The target is a HypC/HybG/HupF family chaperone, one of the small proteins that help assemble hydrogenases. Its site is a patch of strands and loops beside a helix, and the binder is a 126-residue nanobody, numbered sequentially along its chain. All structures and outcomes here are model predictions, untested by experiment.

Target sequence: MCVGVPGKVVIINHETRTALVDSFGVPRWVGITLVPHVEVDDYVLVHAGYALEKIDLEEAEERIKLWEEILEEEEGN

Starting nanobody: DVQLVESGGGLVQAGGSLRLSCAASGFTVGDADMYWGRQAPGKGREWVSGIKPNGTDTAYASSVKGRFTISRDNAKNTLYLQMNNLKPEDTALYYCVKSDVPDDEPLFDGLDRLYWGQGTQVTVSS

The two are predicted to dock like this:
């Protein structure tokens, strides 16, 4: 399976060190202790409830496209 | 059968207040991640606020923080959004979302685990 799901940081709670991350329209609460300098509108890879890595827009777009293909195969089949 | 029915929208002048309600059935609102989102015509969709099952953990977009308050009443199985000091840029269709997406699983079926209300229109005149 894929290691991390790309998502856009939409809300940050610095007190709890969590963020709301939107992946393909799905909001998730993720821990950001591994990426403490992330900002709203940054893209991250999410795994096991945590943002693992901040990624730039070009990488985010590439990973989002790959994930869209995976999601279409599951829905179609 | 999960259902979410939003109400409380309407036309209000800038500076005014509205309270949106999201009546839930088919699940206990206190047991789920719940969100308010909004979308204005010609603009992208925006997550406004969220609340976790464990009571007081809430989140707010910076554009609404200090003006909007998310809450729930488990006895009425209802999610609320209190909106104060409304501005014209708050004009949008507001919708309630239940999420069953676990934070520790891949997202392969995550889109099938979101449940949406139909939305309630909020229009803020200047």

Changed residues always belong to the binder, and the residues they touch belong to the target. The starting nanobody is the first running best.

Do D33N, D109P and L111R compromise predicted binding? In CDR1, D33 grazes W29; in CDR3, D109 has no steady contact and L111 rests on V26. No, they improve it, and this becomes the running best. N33 hydrogen-bonds to W29, P109 brushes R28, and R111 gains a hydrogen bond to the F24 backbone and a salt bridge with E75. These polar links may outweigh some lost CDR3 packing.

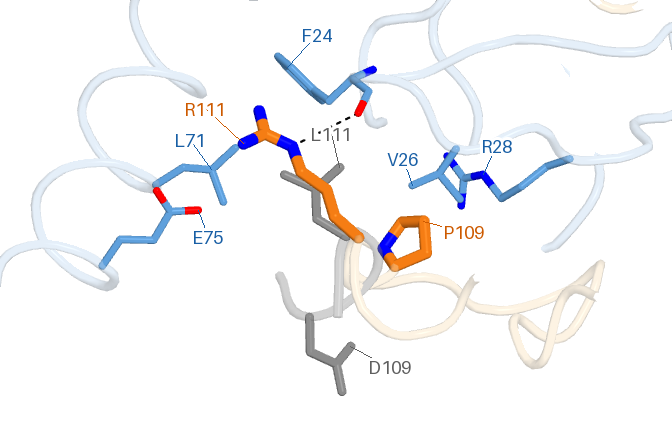
L111R and D109P near target F24, V26, R28 and E75, with old side chains gray, new ones orange and target residues blue. In every panel, a dashed line is a polar contact in that particular model; a bond that most other predictions lack is treated as absent in the text.

True or false: G50N, D57Y, D104L and F108H weaken predicted binding. CDR2's G50 and D57 skim W29, while CDR3's D104 meets A48 and F108 lies against F24, W67 and L71. True, by a lot. No reliable pose emerges, so the cause is unclear, though histidine may be too polar for that hydrophobic patch.

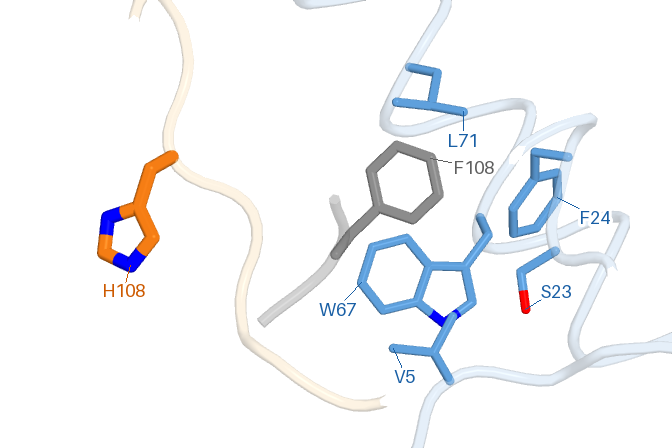
F108H laid onto the earlier pose, near target F24, W67 and L71.

Say we make N54G, D57M and F108P, where CDR2's N54 has no steady partner, D57 grazes W29 and F108 covers F24, W67 and L71. Gain, loss or no real change? No real change is predicted, so the running best stays. M57 packs against T16, T18 and W29, and P108 keeps phenylalanine's partners while adding V5. The patch apparently accepts a smaller nonpolar ring.

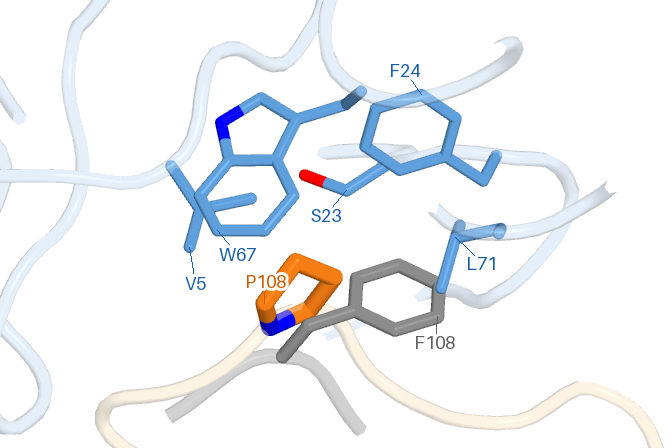
F108P near target V5, F24, W67 and L71.

Do D57L, P109F and R111L compromise predicted binding? D57 skims W29, P109 brushes R28, and R111 holds the F24 backbone and E75. Yes, they do. L57 reaches T16 and W29, and L111 meets L71, but F109 finds no steady partner. Losing arginine's polar bonds and the contact between binder F108 and target F24 may explain it.

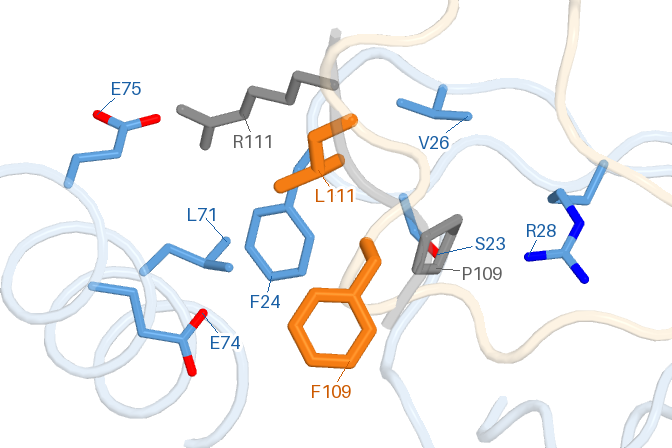
R111L and P109F near target F24, R28, L71 and E75.

True or false: D57M, L107G, F108P and G110N weaken predicted binding. D57, L107 and G110 lightly touch W29, R28 and V26 respectively, while F108 sits on F24, W67 and L71. False; binding is predicted to tighten, making this the running best. M57 packs against T16 and W29, P108 adds V5, and binder P106 and P109 reach target H47 and S23, although N33 loses its hydrogen bond. D57M and F108P brought no gain alongside N54G, so G107 and N110, which hardly touch the target, may help by reshaping CDR3.

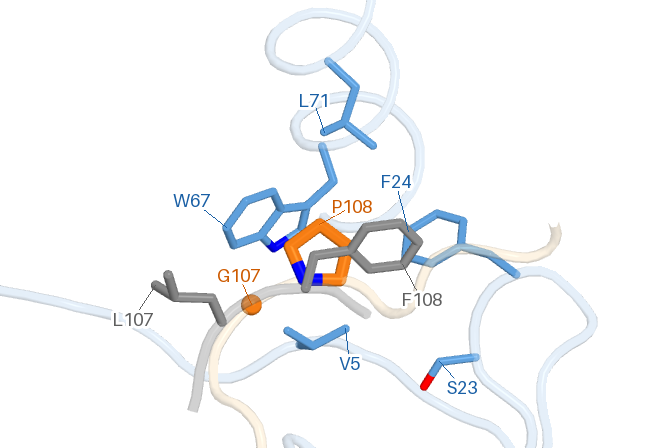
F108P and L107G near target V5, F24, W67 and L71.

Say we make N33S, Y35R, P106V and P108I. N33 grazes W29, CDR1's Y35 lies on L20 and P27 and hydrogen-bonds to W29, P106 meets H47, and P108 covers V5, F24, W67 and L71. Gain, loss or no real change? A large predicted loss, with no dependable pose. A charge beside hydrophobic residues, or a loop loosened by losing two prolines, could be responsible.

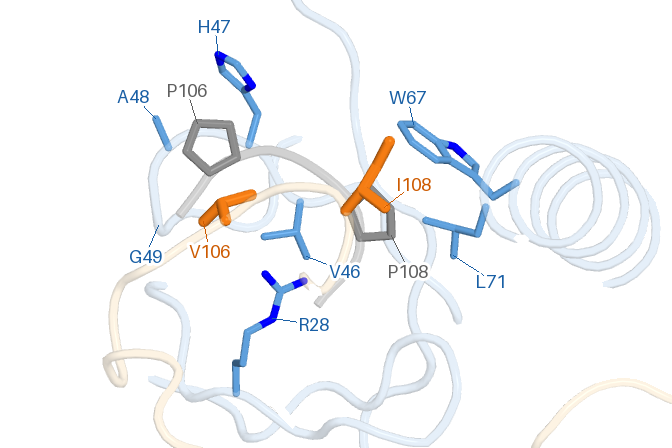
P108I and P106V near target H47, W67 and L71.

Do N33D, D103Y, D104N and L114V compromise predicted binding? N33 skims W29; in CDR3, D103 hydrogen-bonds to the W29 backbone, D104 meets A48, and L114 spans V26 and P27. Yes, severely. D33 and N104 keep their partners, but Y103 trades its bond for contact with G49, and the shorter V114 misses P27. Both losses plausibly matter.

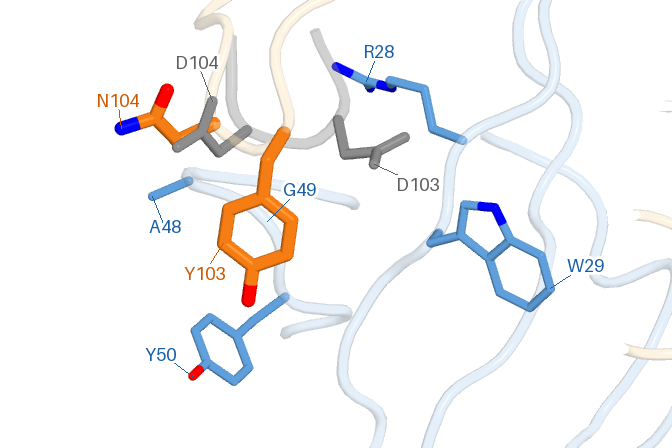
D103Y and D104N near target W29, A48 and G49.

True or false: Y35F, G50F, V101M and P109Q weaken predicted binding. Y35 engages L20, P27 and W29, and G50 grazes W29; CDR3's V101 lies on V26 and R28, and P109 on those two and S23. True, greatly, and the pose shifts. F35 lacks the hydrogen-bonding hydroxyl and keeps only P27, M101 keeps only R28, and Q109 moves to W67. F50 presses on P27 and W29, perhaps displacing CDR2, which loses contacts with N13 and T16.

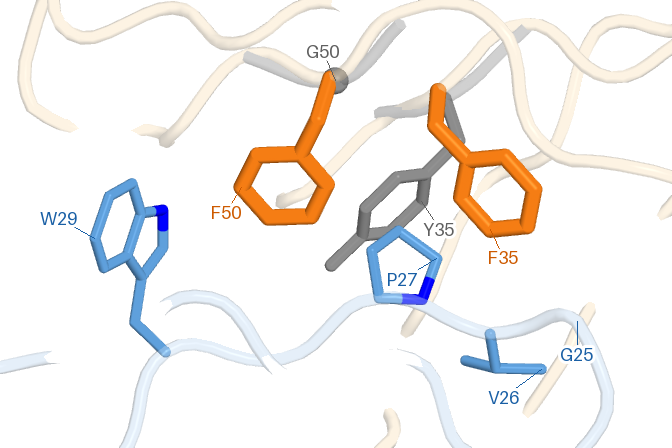
Y35F and G50F near target P27 and W29, with the old binder laid onto the new pose.

Say we make Y35R, D104E, P109D and L114F. Y35 holds L20, P27 and W29, D104 meets A48, P109 touches S23, V26 and R28, and L114 covers V26 and P27. Gain, loss or no real change? A heavy predicted loss. As in the other design with Y35R, no trustworthy pose appears, which casts suspicion on arginine here without isolating it.

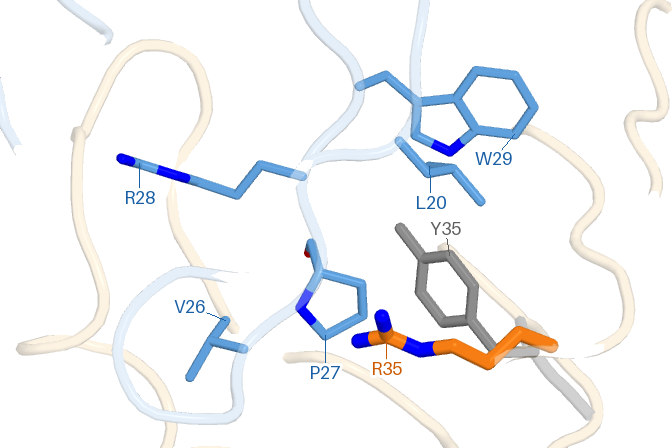
Y35R laid onto the earlier pose, near target L20, P27 and W29.

Do I51L, T58I, D104I and P109W compromise predicted binding? In CDR2, I51 skims W29 and the T58 backbone bonds to N13; D104 meets A48, and P109 sits against S23, V26 and R28. Yes, badly. L51 and I58 preserve their contacts, but I104 only brushes A48 and G49, and W109 lands on W67 and L71. Its bulk may distort CDR3, as binder D103 loses its hydrogen bond and P106 leaves target H47.

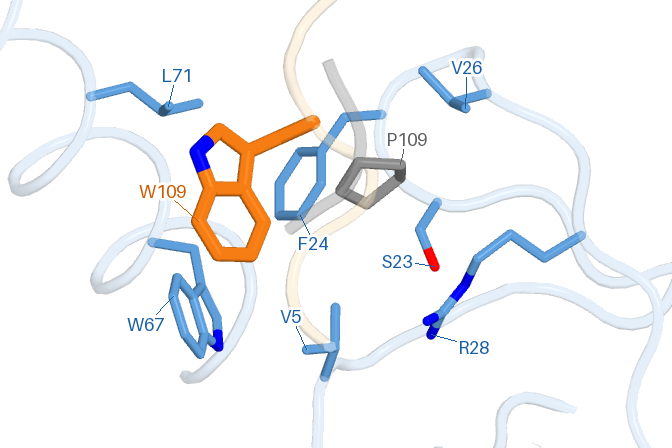
P109W near target S23, V26, R28, W67 and L71.

True or false: N33E, I51F and R111L weaken predicted binding. N33 and I51 graze W29, and R111 by now only brushes F24 and V26. True, substantially. Yet E33 packs against W29, F51 still grazes it, and L111 settles on V26, so the contacts do not explain the drop.

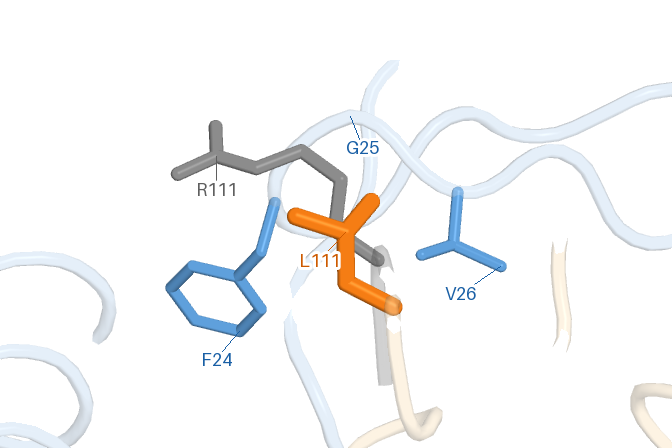
R111L near target F24, G25 and V26.

Say we make K52G, D103F and N110L, where CDR2's K52 lies on W29, D103 bonds to the W29 backbone and N110 skims V26. Gain, loss or no real change? A large predicted loss. G52 scarcely reaches W29, F103 turns to G49, and L110 only brushes V26 and L71. Binder N33 regains its bond to W29, but that probably cannot offset losing two side chains there.

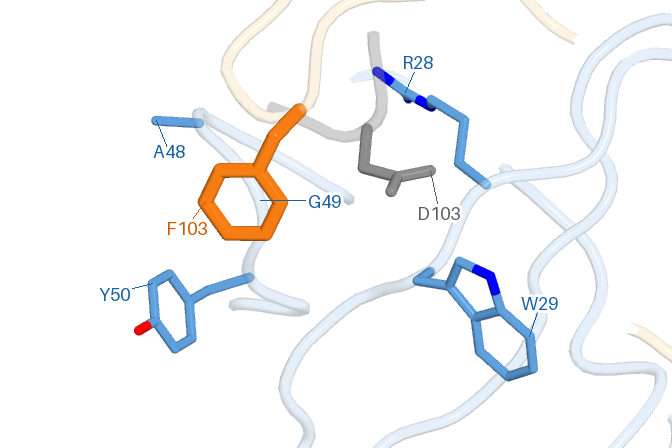
D103F near target W29, A48 and G49.

Do G50M, P102L and R111K compromise predicted binding? All replace light contacts: G50 with W29, CDR3's P102 with R28, and R111 with F24 and V26. Yes, sharply, and no convincing pose remains. Every side chain tried at position 50 has accompanied a large drop, suggesting there is little room.

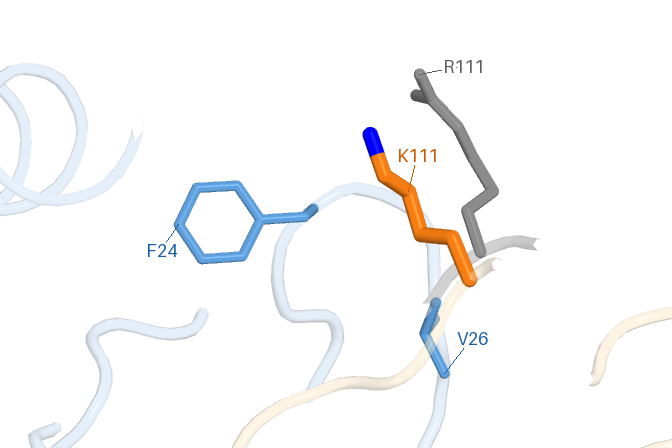
R111K laid onto the earlier pose, near target F24 and V26.

True or false: K52R, G107K and R111F weaken predicted binding. K52 rests on W29, G107 brushes V5 and R28, and R111 skims F24 and V26. False; predicted binding is roughly equal, and the running best stays. R52 and K107 keep the same partners, F111 packs against G25 and V26, and small gains and losses elsewhere may cancel.

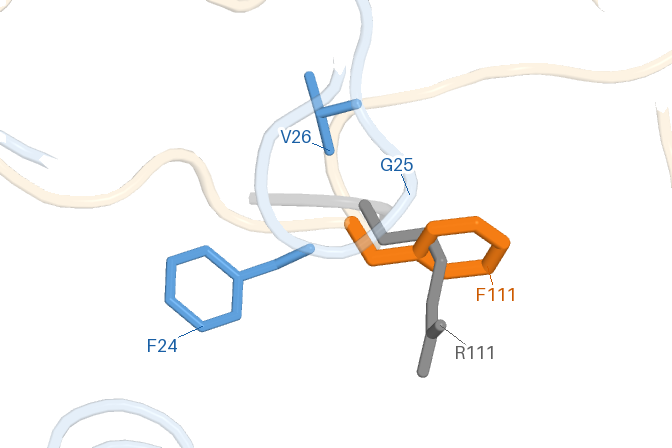
R111F near target F24, G25 and V26.

Say we make K52Y, D104M and P106H, replacing residues that lie against W29, A48 and H47 respectively. Gain, loss or no real change? A steep predicted loss. Each newcomer keeps its partner, and only binder P108's contact with target F24 disappears. That explains little, though aspartate's charge or proline's stiffness may matter.

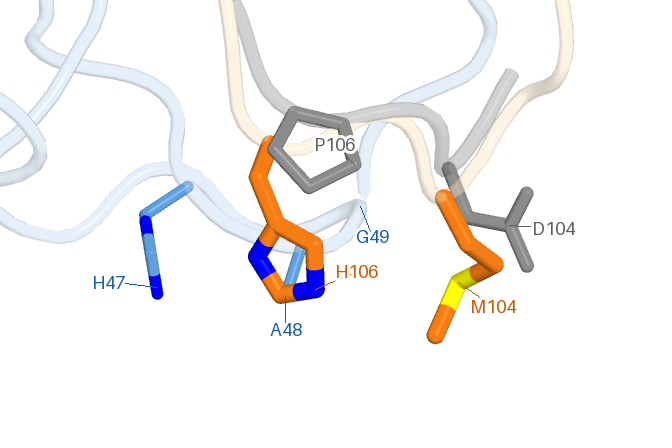
D104M and P106H near target H47, A48 and G49.

Do I51W, G107Q and P108W compromise predicted binding? I51 grazes W29, G107 brushes V5 and R28, and P108 covers V5, F24, W67 and L71. Yes, they do. W51 and Q107 make only light contacts, while W108 keeps W67 and L71 but exchanges V5 and F24 for E74. Tryptophan may be too large to sit where proline does.

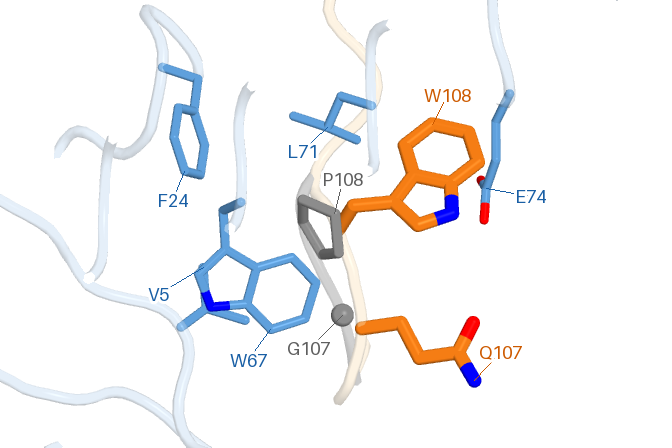
P108W and G107Q near target V5, F24, W67, L71 and E74.

The overall best carries D33N, D57M, L107G, F108P, D109P, G110N and L111R. It is predicted to bind far better than the starting nanobody, with moderate confidence in its interface.

Final nanobody: DVQLVESGGGLVQAGGSLRLSCAASGFTVGDANMYWGRQAPGKGREWVSGIKPNGTMTAYASSVKGRFTISRDNAKNTLYLQMNNLKPEDTALYYCVKSDVPDDEPGPPNRDRLYWGQGTQVTVSS

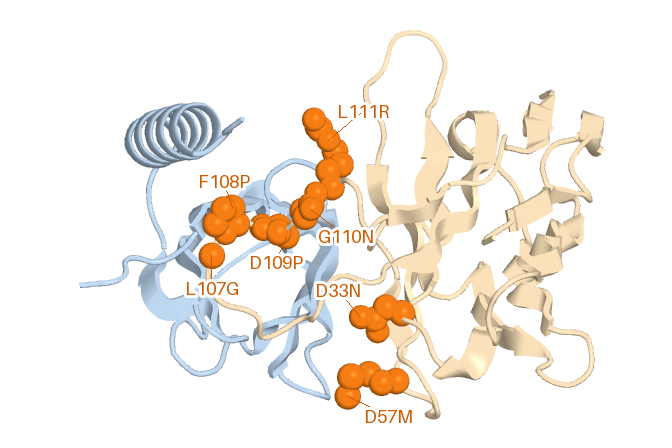
The final complex, with the target pale blue, the binder pale orange and side chains that differ from the start as orange spheres.

Since changes always came in groups, single-position lessons are inferences. The predictions favor surrounding target W29 with binder Y35 and D103 for hydrogen bonds, and with long side chains, lysine or arginine at 52 and methionine at 57, for packing. Framework W47, never varied, covers target V10 and P27 and bonds to D22.

They also favor compact nonpolar side chains along CDR3: V101 and L114 around target V26, P106 against H47, P108 on the V5, F24, W67 and L71 patch, and P109 against S23, V26 and R28. Binder positions 107 and 111 appear more forgiving, although both designs with R111L fared worse.

The predictions argue against any side chain at binder position 50, arginine at 35, aromatics at 103, tryptophan at 108, and replacing I51, D104 or P109. In these models, bulkier hydrophobic residues seldom pay, and keeping the polar bonds and the shape of CDR3 seems to count for more.